Researcher: The target is the transcriptional regulator AsnC from Bdellovibrionota, and the binder is an 87-residue, three-helix minibinder.

Target sequence: MQNDDSFTLDKLDIEILRRLQANARTPYQDIADELLISAGTVHGRLAKLKEAGVITGSKFTVDPRMIGLEVTTFIGVNLRSANDLKKTIEIMRGFEEVVEVHYTTGQYGLFVKVMVESTKALHHFLLNKLQTIPEIHSTETFVSLDNPIQREGKLPTI

Starting binder: GRRRREELREALAELQETDRLWQEVKEAYFEIKEEADESRREIADELYDEAMERSKEAFEDEDNGLELLKEIYREAKRRLEELLAEQ

Co-folded model of the target and the binder:
Amino acid sequence: MQNDDSFTLDKLDIEILRRLQANARTPYQDIADELLISAGTVHGRLAKLKEAGVITGSKFTVDPRMIGLEVTTFIGVNLRSANDLKKTIEIMRGFEEVVEVHYTTGQYGLFVKVMVESTKALHHFLLNKLQTIPEIHSTETFVSLDNPIQREGKLPTI
Amino acid sequence: GRRRREELREALAELQETDRLWQEVKEAYFEIKEEADESRREIADELYDEAMERSKEAFEDEDNGLELLKEIYREAKRRLEELLAEQ
Repeated sequence: MQNDDSFTLDKLDIEILRRLQANARTPYQDIADELLISAGTVHGRLAKLKEAGVITGSKFTVDPRMIGLEVTTFIGVNLRSANDLKKTIEIMRGFEEVVEVHYTTGQYGLFVKVMVESTKALHHFLLNKLQTIPEIHSTETFVSLDNPIQREGKLPTI
Repeated sequence: GRRRREELREALAELQETDRLWQEVKEAYFEIKEEADESRREIADELYDEAMERSKEAFEDEDNGLELLKEIYREAKRRLEELLAEQ
């Protein structure tokens, strides 16, 4: 993505983002009224933010447990070789159970988030998918017992 | 609640035990691949593939799946370690 010198994120942009991050369906006129600006200004700022790549999309959020994803797991992965990183990530991209993959510093090279229906489904995933990757030296499995805080990162203070 | 979290911890302990056993099989296998002659590497490949296929079939056994899987891993480890020791 290319950012040029003409784009600058300012306090008004942040206040618009704050309201839409809280509810992406907030009417632009309501935002305009609250911030004491025109709806045209809100529209123009959003176009700028989308063009710059600051806003990448919107979607409904879903409670995973209400749709049957009862078990969330984090797996630390040590690779046999650093050269196996790209190949391993591409294999994992094909697994629908894998929802996040992070290339990390520290003890593990990869830190992987998995969401499945049950502990039996977790064991099935480990045996039939993860265990089949020869490039993996070892794994450590952390089952999430609860997820009491989940939120977006703090918007900057300008 | 609390009961669900206790059930998850118990299931995790079982998964961690089977993962540890498989890790031991992998370590023995890769040691042979690095140090042994081609004949022993081929035998190790067969033992490793057999353990993987048998473990998948064993896990589908509703009555004894997990215990059978652990026994498959322990036996594979023993056979691989014997193959290493033949030097």

Where do they meet?

Modeller: Every structure and outcome here is a computed prediction, not a measurement. The site spans the target's helical stretch from T119 to T132, its strand from H137 to V143, and nearby loops. The binder's first helix follows that strand, while its other helices meet the helical stretch.

Researcher: The first variant is Q23N with K26R, in helix 1. Binder Q23 touches target S138 and hydrogen-bonds to the H137 backbone, and binder K26 bonds to the backbone of target I136 and H137. Should I expect a better binder if I order it?

Modeller: Yes, a better binder is predicted, and it becomes the reference, the best design so far, on which edits are made. N23 keeps target S138 and bonds to the T139 backbone, while R26 bonds to the backbone of target P134 and I136. The shorter amide and broader guanidinium may suit these backbone groups, though neither edit is isolated.

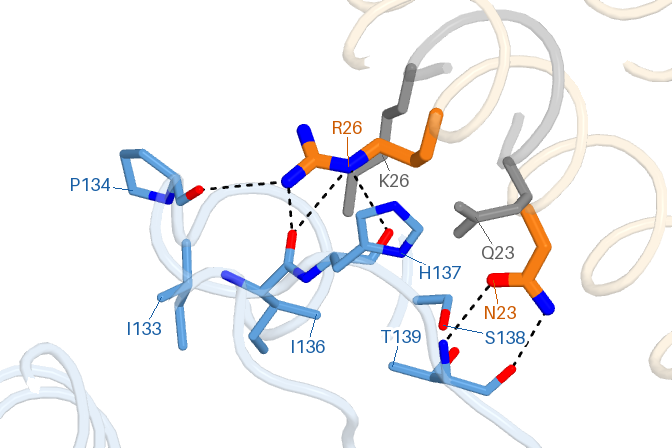
Q23N and K26R are shown near target P134, I136, S138 and T139, with old side chains gray, new ones orange and target residues blue. In every panel, a dashed line is a polar contact in that particular model; only those that persist from model to model count as bonds in the text.

Researcher: In helix 1, L8 rests against target L145 and R9 grazes it. Does L8R with R9Y sacrifice predicted strength?

Modeller: No, predicted strength is about the same, and the reference stays. Neither new residue holds a steady contact, and binder R4 loses target R65 and E70. New hydrogen bonds elsewhere, to target T141 and H124, may compensate.

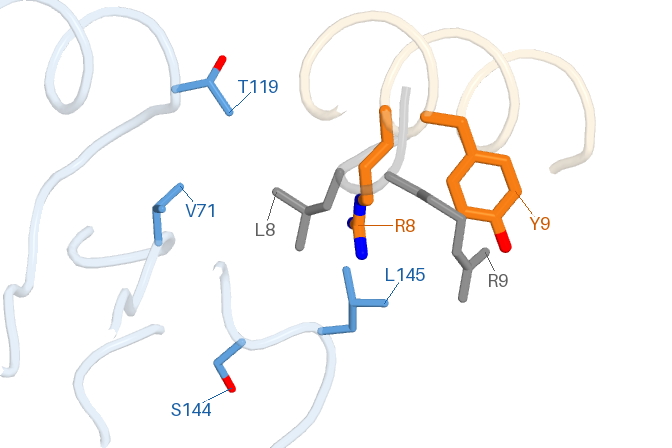
L8R and R9Y are shown with target V71, T119, S144 and L145.

Researcher: Binder N23 meets target S138 and T139, and binder E62, in a loop, forms a salt bridge with target K120. Can N23S with E62M be regarded as beneficial?

Modeller: No, the pair is predicted to be highly detrimental. S23 keeps the same contacts, whereas M62 only lies against target K120. Losing the charge pairing is a plausible cause, but serine could contribute.

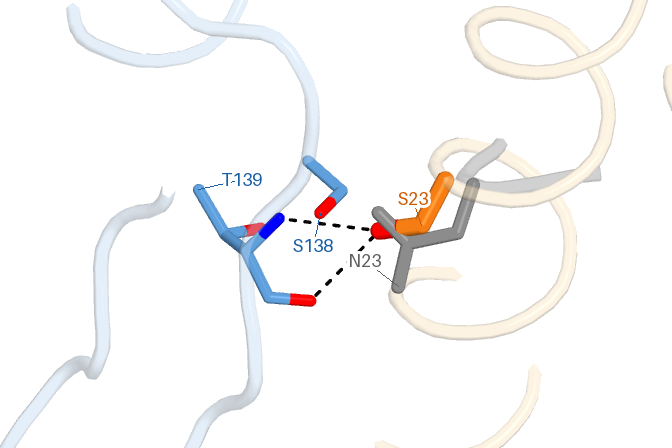
N23S is shown beside target S138 and T139.

Researcher: In helix 1, L12 touches target V143, and R26 bonds to the target backbone at P134 and I136. Is L12N with R26Y deleterious?

Modeller: Yes, predicted binding is far worse. N12 keeps target V143 and adds hydrogen bonds to its backbone and to T141. Y26 meets target R80 and retains the P134 bond but loses I136, and binder L15 loses target L126 and T141. Tyrosine probably cannot bridge the loop as arginine does, though either edit may be responsible.

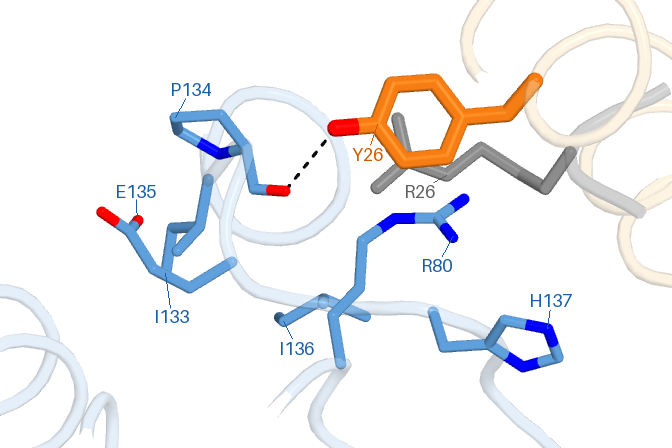
R26Y is shown with target R80, P134 and I136.

Researcher: K56, in helix 2, skims target L127, N128 and T132, while binder loop residue D63 has no steady contact. Is binding preserved, improved or reduced following K56R with D63E?

Modeller: Improved, in the prediction, and this is the new reference. R56 settles against target L127 and N128, and binder E27 gains a hydrogen bond to target H137. E63 makes no lasting contact either, so arginine's longer reach is the likelier, though unproven, explanation.

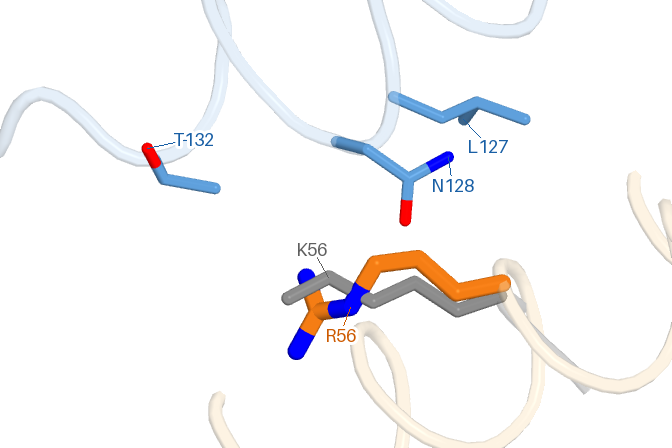
K56R is shown with target L127, N128 and T132.

Researcher: Binder R26 holds the target's loop backbone, and binder R56 lies on target L127 and N128. What is the net effect of R26L with R56Q?

Modeller: A large net loss in predicted binding. The binder cannot be placed reliably, so its new contacts are unknown. Leucine's side chain cannot donate hydrogen bonds and glutamine is shorter than arginine, and both differences may matter.

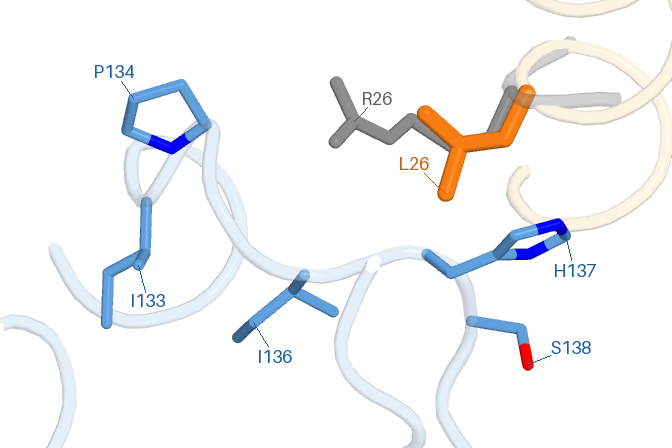
R26L is shown with target P134, I136 and H137.

Researcher: F30, in helix 1, sits against target R80 and H137. Would ordering F30Y be expected to give me a better binder?

Modeller: No, a worse one is predicted. Y30 keeps target R80 and bonds to the P134 backbone but leaves H137, while binder L15 loses target L126 and T141. Accommodating the hydroxyl may shift the helix at the expense of packing.

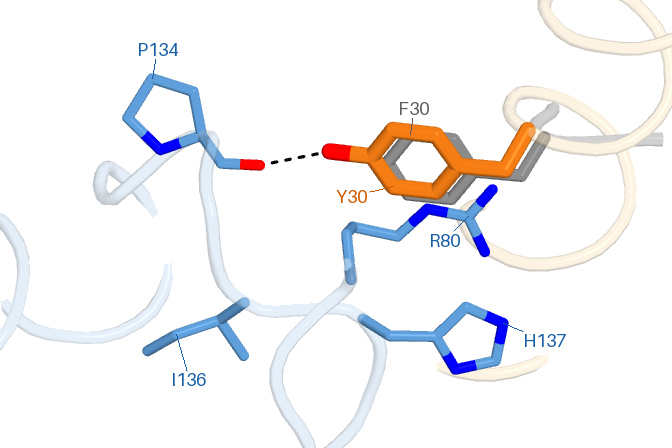
F30Y is shown with target R80, P134 and H137.

Researcher: Does R56W, replacing the arginine that lies along target L127 and N128, sacrifice modelled strength?

Modeller: Yes, a great deal of predicted strength goes. W56 touches only target N128, and binder R4 loses its salt bridge to target E70 while gaining a bond to the L145 backbone. A rigid, bulky ring probably follows this surface less well than a flexible chain.

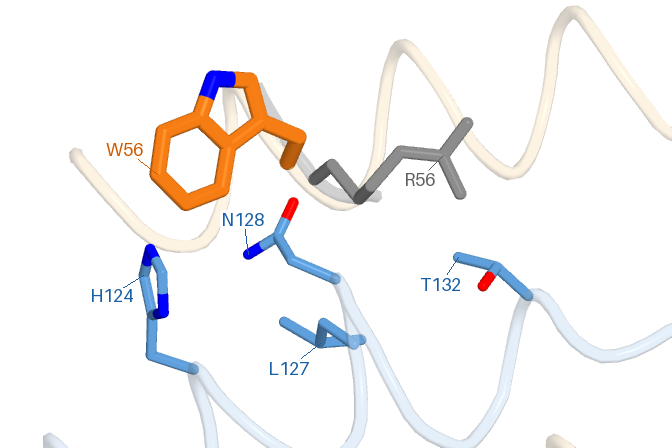
R56W is shown with target H124, L127, N128 and T132.

Researcher: In helix 1, R5 brushes target L145, and D19 hydrogen-bonds to the side chain and backbone of target T141. Can R5E with D19N be counted as beneficial?

Modeller: No, it is predicted to be inconsequential, so the reference stands. E5 rests on target L145, and N19 bonds to target Q131 and T139 instead. One set of polar contacts seems to substitute for another.

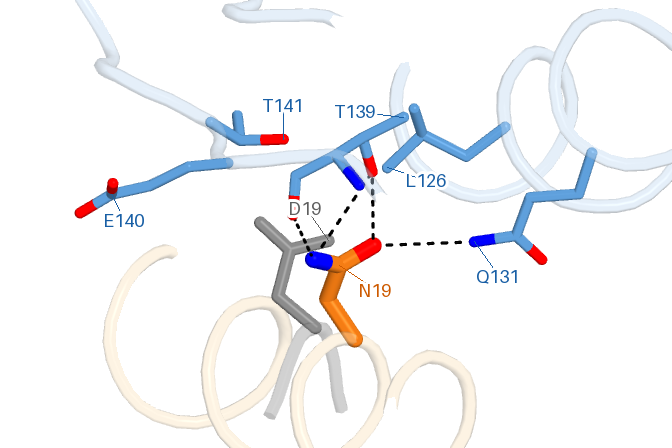
D19N is shown with target Q131, T139 and T141.

Researcher: Binder R9 only grazes target L145, while F59, in helix 2, nestles among target K120, H123, H124 and L127. Is R9Y with F59D deleterious?

Modeller: Yes, computed binding is worse. Y9 still just grazes target L145. D59 hydrogen-bonds to target H124 and N128 and keeps L127, but gives up K120 and H123. Since R9Y is tolerated alongside L8R, I suspect the loss of the ring's broad packing surface.

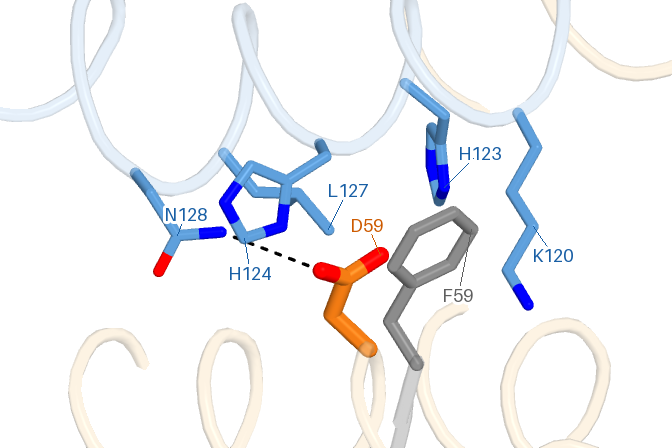
F59D is shown with target K120, H123, H124, L127 and N128.

Researcher: Binder R56 and, from helix 3, L69 both lean on target L127. Following R56Q with L69A, is binding preserved, improved or reduced?

Modeller: Sharply reduced, according to the prediction. Q56 bonds to the backbone of target L127, and A69 has no stable contact. Together the shorter side chains probably leave that hydrophobic leucine poorly covered.

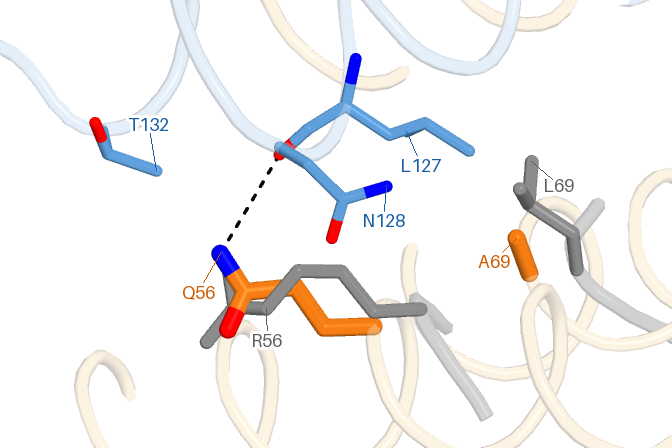
R56Q and L69A are shown with target L127, N128 and T132.

Researcher: Binder F30 touches target R80 and H137, and binder R56 touches target L127 and N128. What is the net effect of F30R with R56K?

Modeller: A large predicted loss, with no trustworthy arrangement of the complex. A positive charge beside target R80 may be repelled. The starting design docks with lysine at 56, which points toward F30R without isolating it.

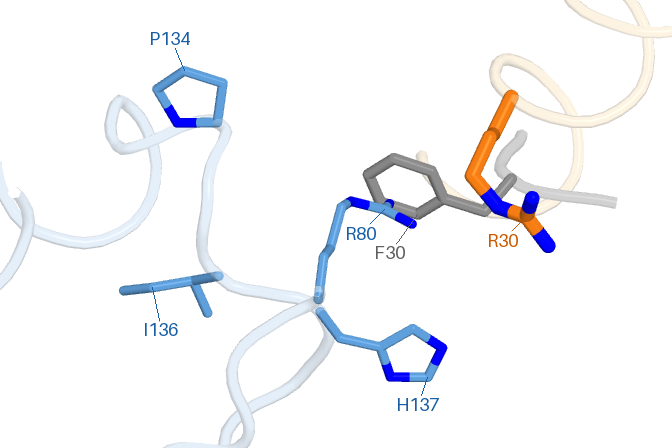
F30R is shown with target R80, P134 and H137.

Researcher: Binder L8 rests on target L145, and binder F30 on target R80 and H137. Should I expect a better binder from ordering L8A with F30K?

Modeller: No, a far worse one is predicted, and its placement is too uncertain to read contacts. Lysine may likewise be unwelcome near target R80, while alanine offers L145 less hydrophobic surface.

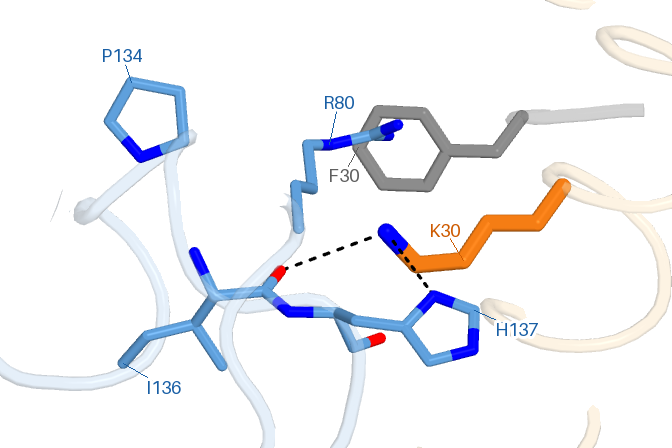
F30K is shown with target R80, I136 and H137.

Researcher: Binder L12 lies against V143 on the target strand. Does L12G sacrifice predicted strength?

Modeller: No, predicted strength improves greatly, and this becomes the reference. G12 hardly reaches target V143, but binder L8 now touches it. Binder D19 gains target E140 and binder W22 gains target I136, though binder L15 loses target L126. Glycine usually destabilizes helices, but removing the side chain here may let helix 1 seat better along the strand.

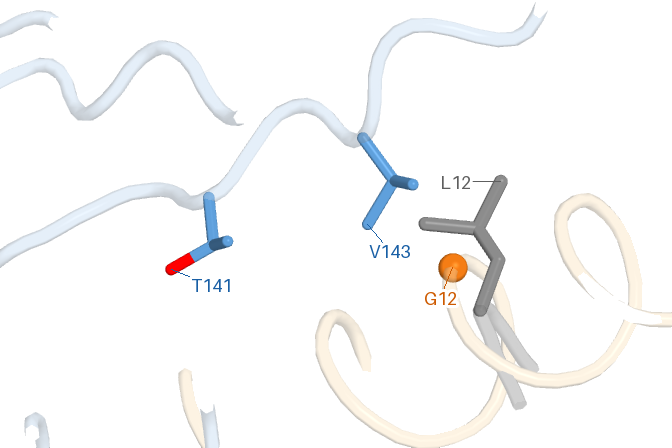
L12G is shown with target T141 and V143.

Researcher: Binder R56 still covers target L127 and N128. Can R56H be regarded as beneficial?

Modeller: No, it is detrimental to modelled binding. H56 touches target L127 and bonds to its backbone, but loses N128. Like tryptophan, histidine seems unable to span both residues.

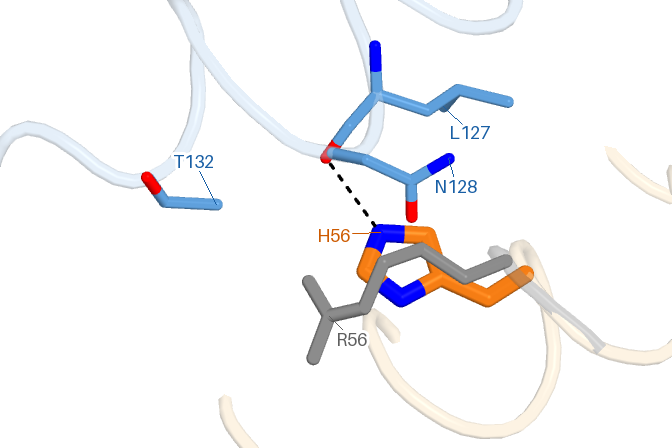
R56H is shown with target L127, N128 and T132.

Researcher: E60, in helix 2, hydrogen-bonds to target H124. Is E60D deleterious?

Modeller: No, it is predicted to be neutral, and the reference is unchanged. D60 keeps that bond, so the shorter carboxylate apparently reaches far enough.

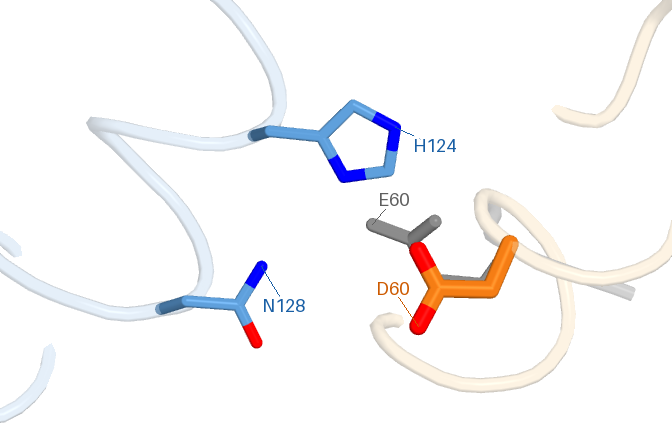
E60D is shown with target H124 and N128.

Researcher: Which design is best overall?

Modeller: The one carrying L12G, Q23N, K26R, K56R and D63E. It is predicted to bind far better than the start, with a confidently modelled interface.

Final binder: GRRRREELREAGAELQETDRLWNEVREAYFEIKEEADESRREIADELYDEAMERSREAFEDEENGLELLKEIYREAKRRLEELLAEQ

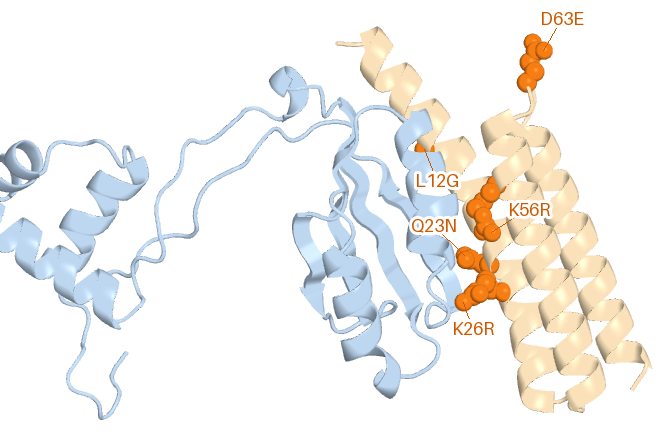
The final complex is shown with the target pale blue, the binder pale orange and side chains that differ from the start as orange spheres.

Researcher: What does this target want from a binder?

Modeller: Along the target's strand and adjoining loop, the predictions favor glycine at binder position 12 and side chains that hydrogen-bond to the backbone at 23 and 26, where asparagine and arginine are supported as a pair. They favor phenylalanine at 30, against target R80 and H137. Binder L15 and W22 also pack in this interface, but no variant tests them.

On the target helix, they favor binder R56 spanning target L127 and N128. Paired edits also suggest keeping an aromatic ring at binder 59, leucine at 69 and an acid at 62 facing target K120. Binder positions 5, 9, 19 and 60 appear more tolerant.

The predictions argue against tryptophan or histidine at 56 and tyrosine at 30, and less directly against positive charge at 30 and leucine or tyrosine at 26. They also discourage trading broad packing for a new hydrogen bond, an exchange that accompanies losses at 30, 56 and 59.